Mutating a minibinder against an anti-sigma factor antagonist

A lysine stands on one helix of our target, its positive charge right beside a patch of leucine, valine and isoleucine. The target is an anti-sigma factor antagonist from Bacteroidota, and the design facing it is a 63-residue minibinder.

Target sequence: MDVEKENFSDVMVLTLVAKDANLSRSDIFKEYVFEEIESGESNIVISFENVEYLDSSFLGALVAILKKLTPIGGKLVLVELNNDIQNLFELTRLDKIFIIRNSVDSAYIEFKK

Starting binder: SSSYAVIFDKETIRDILDLLEEAYDEEEDEEDREELKEIIEQLRFYDSLPRTNPEKVVALFAQ

Folding the sequences together gives this model.
């Protein structure tokens, strides 16, 4: 899956380029992020600014990423979700385990705590 | 009122349960603990149901 990567201090920001975050992209994205975590990244922001659709396979990839970060004290923040995607997280109660913020700027506050 | 069906891979629902159980163990607010417990019990129930494809779990969520 195509992502744009930017590092700011000790935070890695990944912007998803595709409109669809779906089954065909979920494993490739998960493996990409796993490699970044194994190389030392532990504070990750994923931006959904371009994403119009997200399915349960991509939710699974996000869950796996969070589970890999938790034991090393890492943080995952999801930003710029459209209303439909935000409703999916609320409906599935996944908002209870994910940190969701409106913007990359507001996500940085989570890492300064 | 409506319900939504989400289809999870079996591994995904188990990963979600692991994360929720850790959140439950660490949560100190009784109301939040009870909410987490209800979600955990709901997902465990869906994971336990007989299903045509054993690698997929159908979870129903109400609005």
């Amino acid at each position: 899956m195509d992502v744009e990567k930017e590092n700011f201090s000790d935070v890695m920001v990944l912007t998803l380029v595709a409109k669809d975050a779906n089954l065909s992209r979920s494993d490739i994205f998960k493996e990409y992020v796993f490699e970044e975590i194994e190389s030392g990244e532990s504070n990750i922001v994923i931006s959904f600014e371009n994403v119009e659709y997200l399915d349960s396979s991509f939710l699974g990839a996000l869950v796996a990423i969070l589970k890999k970060l938790t034991p090393i004290g890492g943080k995952l923040v999801l930003v710029e979700l459209n209303n439909d995607i935000q409703n999916l997280f609320e409906l599935t109660r996944l908002d209870k385990i994910f940190i969701i913020r409106n913007s990359v700027d507001s996500a940085y506050i989570e890492f300064k705590k | 009122s409506s319900s939504y069906a989400v289809i999870f891979d079996k591994e995904t629902i188990r990963d979600i349960l692991d994360l929720l159980e850790e959140a439950y163990d660490e949560e100190e607010d009784e109301e939040d603990r009870e909410e987490l417990k209800e979600i955990i019990e709901q997902l465990r129930f869906y994971d336990s149901l007989p299903r045509t494809n054993p690698e997929k779990v159908v979870a129903l969520f109400a609005q």

Every structure and outcome here is a model's prediction, plausible but untested by experiment. Each variant mutates the parent sequence, meaning the best binder so far, and its mutations carry forward only if it improves on that parent.

Does L19H+L20F cost us any binding? Result: yes, a great deal of predicted binding is lost. Binder L19 rests against the target's L66, K67 and I97. Histidine lets go of K67, and binder D18 loses its salt bridge to that lysine too. F20 adds contact with target R93 and L94, but this apparently cannot offset a polar ring on a greasy surface.

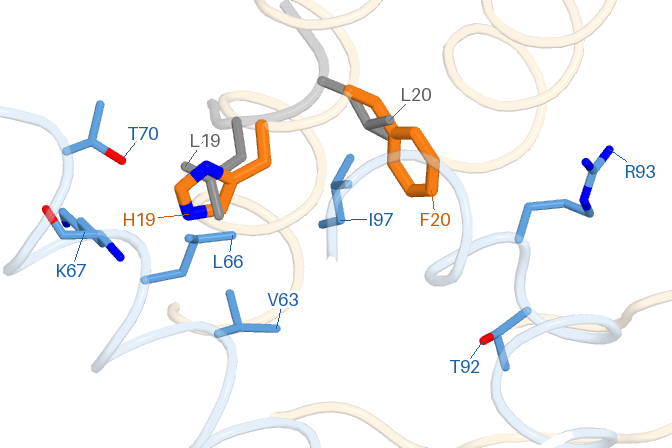
L19H+L20F, with old side chains in gray, new ones in orange, and target residues including L66, K67 and I97 in blue. In every panel, a dashed line is a polar contact in that particular model; some don't hold up in repeat predictions, and the text doesn't count them.

Does Y4F+A62P give better affinity than the parent sequence has? Result: yes, modelled affinity improves, and this becomes the parent. Without its hydroxyl, the binder's ring at position 4 reaches target T92 as well as L91. Position 62 only grazes L91 either way. The contacts point to F4, though proline could also help by stiffening the backbone.

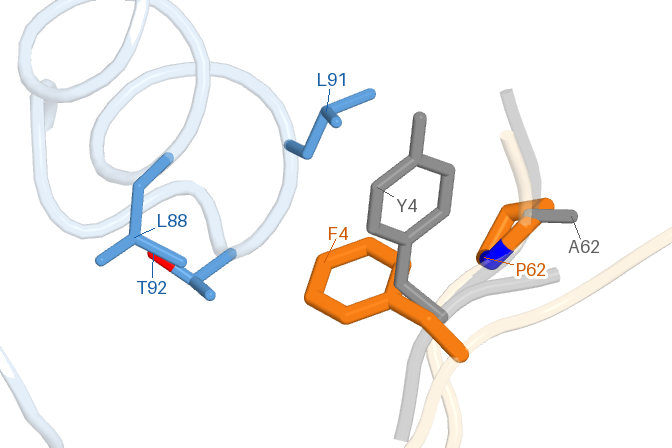
Y4F+A62P beside target L88, L91 and T92.

Will the target be bound less tightly after A23G+E35W? Result: yes, far less tightly in the model. Binder E35 forms salt bridges with target R93 and K96, and tryptophan lies against both without answering their charge. Glycine gives up a faint touch on K96 and may also loosen the binder's first helix.

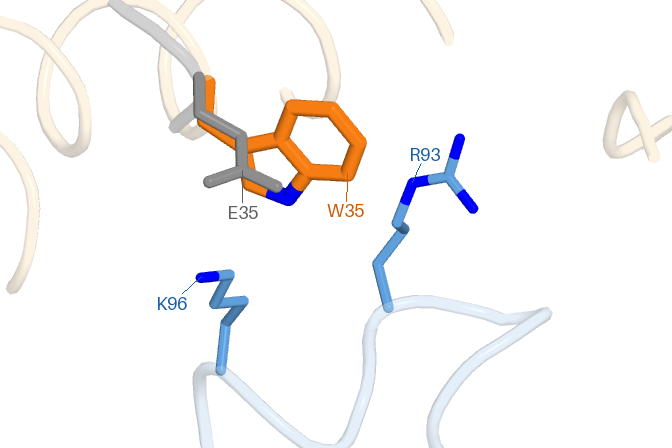
E35W with target R93 and K96.

Could I16F+Q63H boost binding? Result: no, it is predicted to reduce binding sharply. Binder I16 sits against target V63 and L94, while phenylalanine trades V63 for I97, suggesting that the ring fits this spot poorly. At the binder's tail, H63 makes fuller contact with target L91 without rescuing the pair.

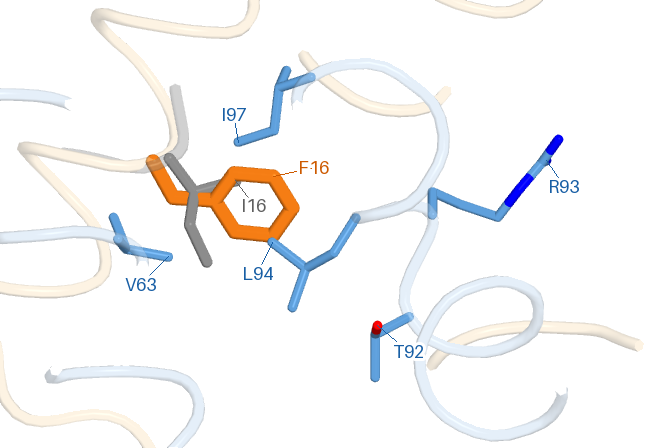
I16F among target V63, L94 and I97.

Does the L19I+E22F variant hold the target more tightly? Result: seemingly not; its computed grip loosens. Binder I19 keeps target L66 and I97 but loses K67, and F22 finds no lasting partner where glutamate brushed target T70. Binder E35 also loses its bridge to target R93. Either mutation, or their combination, could be responsible.

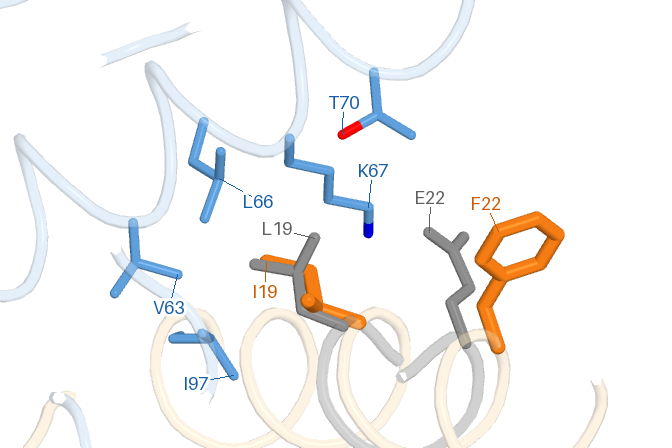
L19I+E22F near target L66, K67, T70 and I97.

Does I16M+E35Y weaken binding? Result: yes, the model says it does. Methionine preserves the contacts with target V63 and L94, and binder F8 picks up target S56. Tyrosine, however, replaces the salt bridges to target R93 and K96 with simple packing against R93, so the missing charge is the likelier cause.

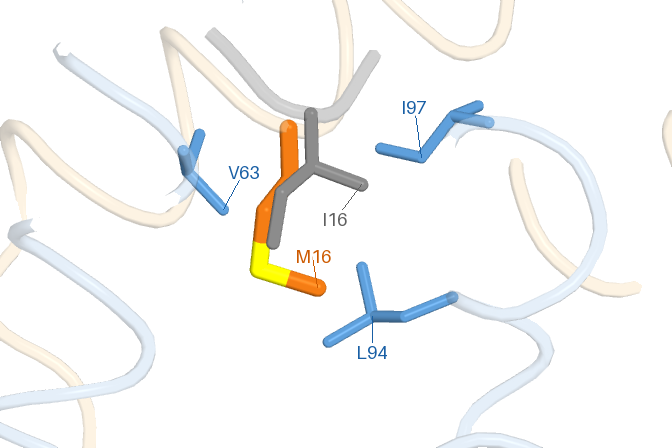
I16M with target V63, L94 and I97.

Does L19I+D32E cost us anything? Result: no cost; predicted binding holds, and the parent stays. This time I19 keeps target L66, K67 and I97, so isoleucine can apparently serve here. The longer acid at binder position 32 reaches target K96, as does binder I39, yet the added salt bridge brings no net gain.

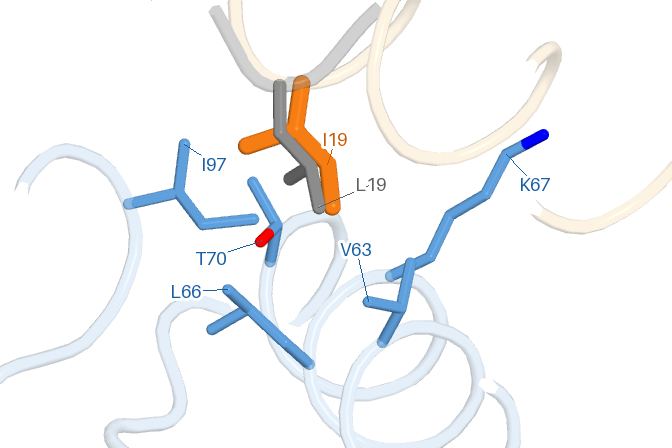
L19I against target L66, K67 and I97.

Does T12H+L20Q+E35Q improve on the parent's affinity? Result: no, expected affinity is far poorer. The model cannot place this binder reliably, so only the old contacts offer clues. Binder T12 lay against target G60, where histidine may be too bulky. The glutamines put a polar group where leucine met target I97 and remove the charge facing R93 and K96.

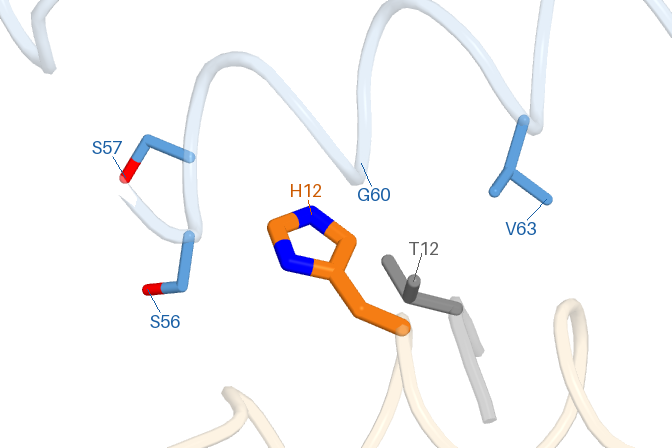
T12H near target S56, G60 and V63.

Will the target be held less tightly after F4V+L20F? Result: no, about equally tightly by prediction, so neither mutation is kept. Valine retains target L91 but loses T92, while F20 spreads from target I97 onto R93 and L94. A loss and a gain may be cancelling. Seeing L20F tolerated also casts suspicion on L19H in the first variant.

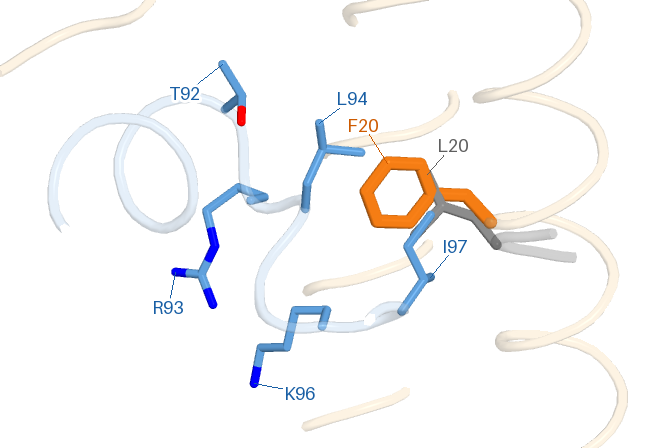
L20F beside target R93, L94 and I97.

Could V6H+D18T strengthen binding? Result: no, computed binding falls steeply. Binder D18 both leans on target K67 and pairs with its charge, whereas neutral threonine hardly reaches it. H6 loses valine's light contact with target S56 and T92. Binder F8 gains target S56 and L59, but the lost salt bridge probably matters more.

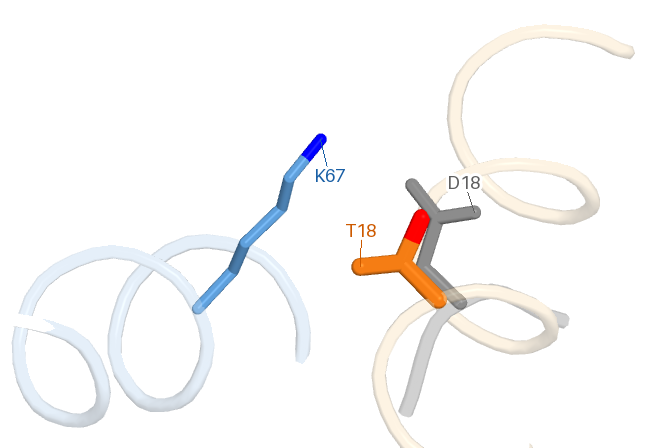
D18T with target K67.

Does the T12S+E35W variant hold on more tightly? Result: seemingly not; its modelled grip is much looser. No dependable bound arrangement emerges. Serine trims a methyl group from the residue facing target G60, and tryptophan again removes the acid that paired with target R93 and K96. Both variants containing E35W fare badly, though neither isolates it.

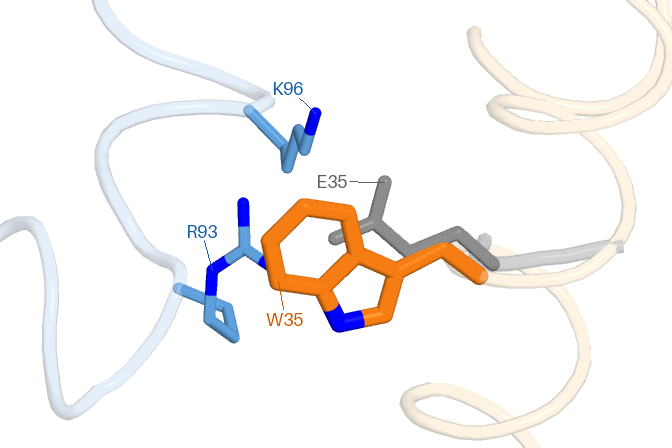
E35W, with the variant laid onto the earlier design's pose, beside target R93 and K96.

Does D15E+F61N weaken binding? Result: yes, greatly, according to the model. Again the binder's placement is uncertain. In the parent, D15 bridges to target K67 and F61 covers target T92. Glutamate keeps the charge but lengthens its tether, asparagine removes an aromatic surface, and either might unsettle the interface.

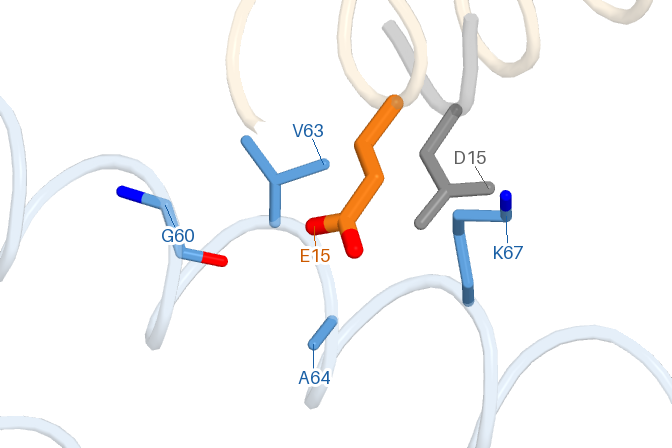
D15E near target V63, A64 and K67.

Does V6I+Q63F cost any binding? Result: no, predicted binding holds level, and the parent is unchanged. Binder I6 skims target L88 in addition to S56 and T92, and F63 settles against target L91, which glutamine only grazed. Extra hydrophobic bulk at these positions seems to buy little.

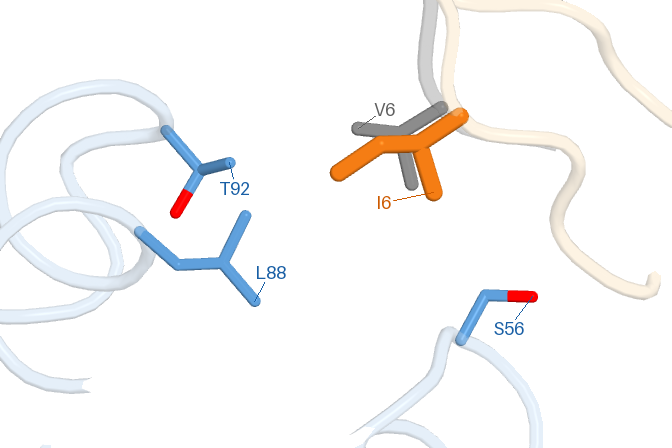
V6I with target S56, L88 and T92.

Does E26R+L43Y+P62D give better affinity than the parent? Result: yes, computed affinity is better, and all three mutations carry forward. Binder L43 had no steady partner, but tyrosine reaches far enough to hydrogen-bond with the backbone of target T92. Binder I39 also gains target K96. R26 stays clear of the target and D62 merely brushes its L91, making Y43 the likeliest contributor.

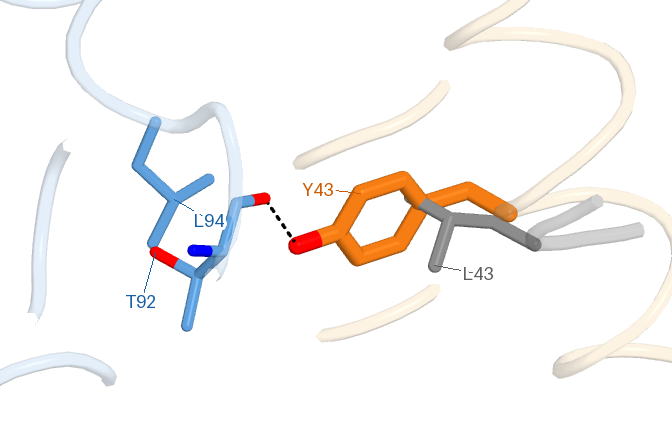
L43Y beside target T92 and L94.

Will the target be bound less tightly after E22D+Y43G? Result: yes, the prediction is much weaker binding. Glycine erases the new hydrogen bond to target T92 and may destabilize the binder's second helix. The shorter D22 loses its slight touch on target T70, and binder D18 no longer lies against K67. This fits a useful role for Y43 without proving it.

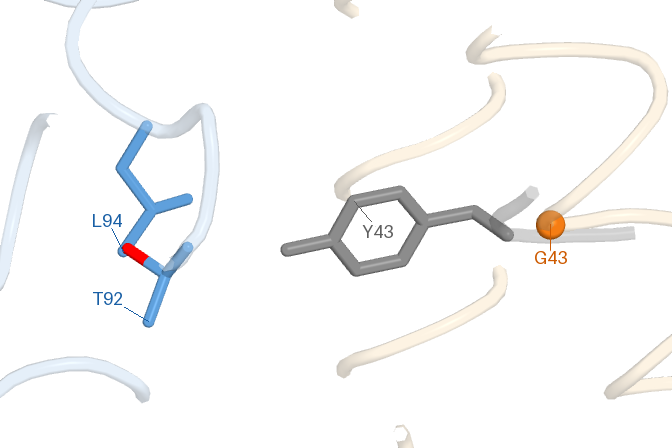
Y43G beside target T92 and L94.

Could L36W+F61E boost binding? Result: no, it is expected to reduce it. Tryptophan turns a glancing contact with target K96 into packing against K96 and I97, and binder V6 and F8 gain contacts too. But E61 abandons target L91 and T92, while binder F4 loses T92 and binder T12 loses target V63. As with F61N, losing the ring is a plausible cause.

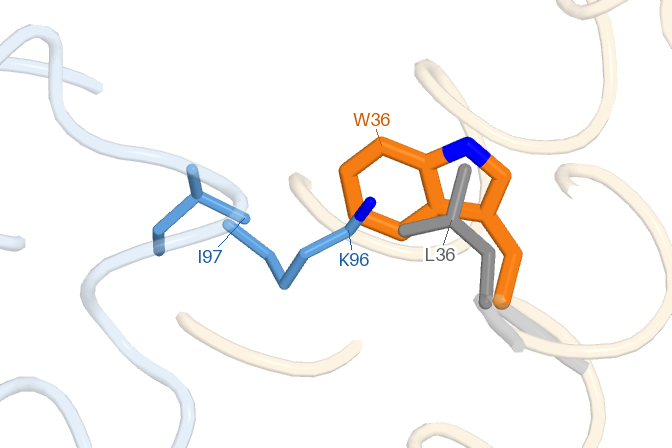
L36W with target K96 and I97.

Does the E22F+Y46F variant hold the target more tightly? Result: seemingly yes; its predicted grip tightens, and it becomes the parent. F22 now rests on target T70, while position 46 stays off the interface. Binder F4 shifts from target T92 to L88, and binder F8 and T12 engage target L59 and G60, respectively. E22F found no partner earlier alongside L19I, so its value probably depends on the surrounding sequence.

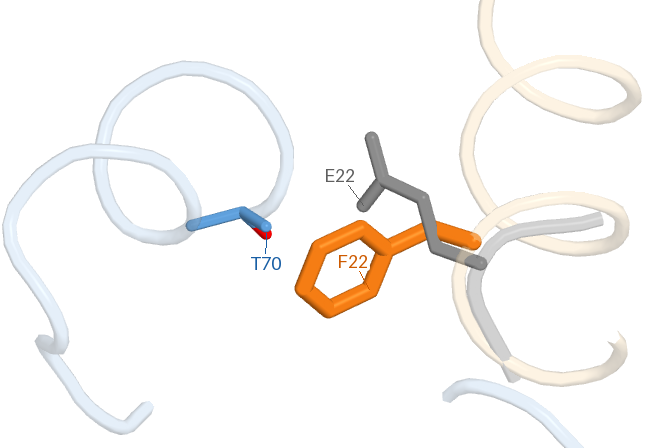
E22F with target T70.

Does A5T+I39L weaken binding? Result: yes, modelled binding drops. Leucine meets target R93 and K96 just as isoleucine did, and binder position 5 has no stable target contact before or after. The contacts do not explain this loss.

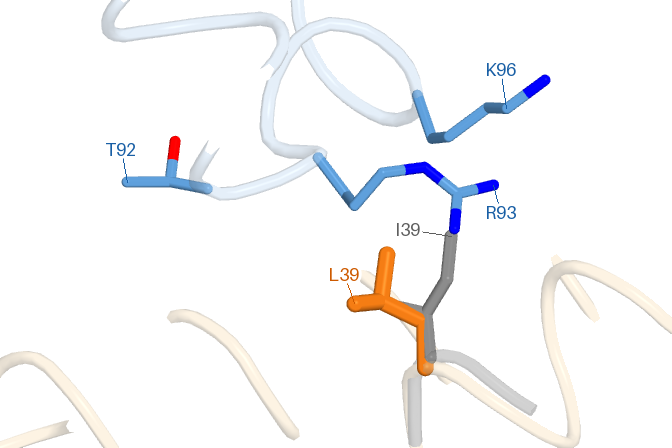
I39L near target T92, R93 and K96.

The best design combines Y4F+E22F+E26R+L43Y+Y46F+A62D and is predicted to bind far better than the starting one, with a confidently modelled interface.

Final binder: SSSFAVIFDKETIRDILDLLEFAYDREEDEEDREELKEIIEQYRFFDSLPRTNPEKVVALFDQ

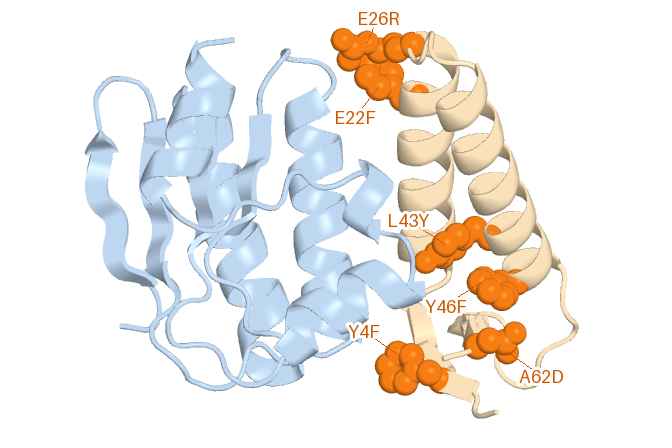
The whole final complex, with the target pale blue, the binder pale orange, and side chains that differ from the start as orange spheres.

The predictions favor a binder with a hydrophobic middle and acids on either side. Binder I16, L19 and L20 cover the target's V63, L66, L94 and I97, with the compact T12 against target G60. On one side, binder D15 and D18 pair with target K67. On the other, binder E35 pairs with target R93 and K96, supported by packing from I39 and a hydrogen bond from Q42 to R93.

Around that middle, the model favors aromatic side chains on the binder: F4 and F61 over the target's L88, L91 and T92 patch, F22 on target T70, and Y43 offering its hydroxyl to the T92 backbone. The backbone of binder I7 adds a hydrogen bond to target S56.

Because the mutations come in groups, the warnings are inferences. The predictions argue against removing the binder's charge at 18 or 35, putting polar residues at 19 or 61, placing a ring at 12 or 16, and introducing glycine into the helices. Added packing does not appear to make up for a lost salt bridge to this target's lysines and arginine.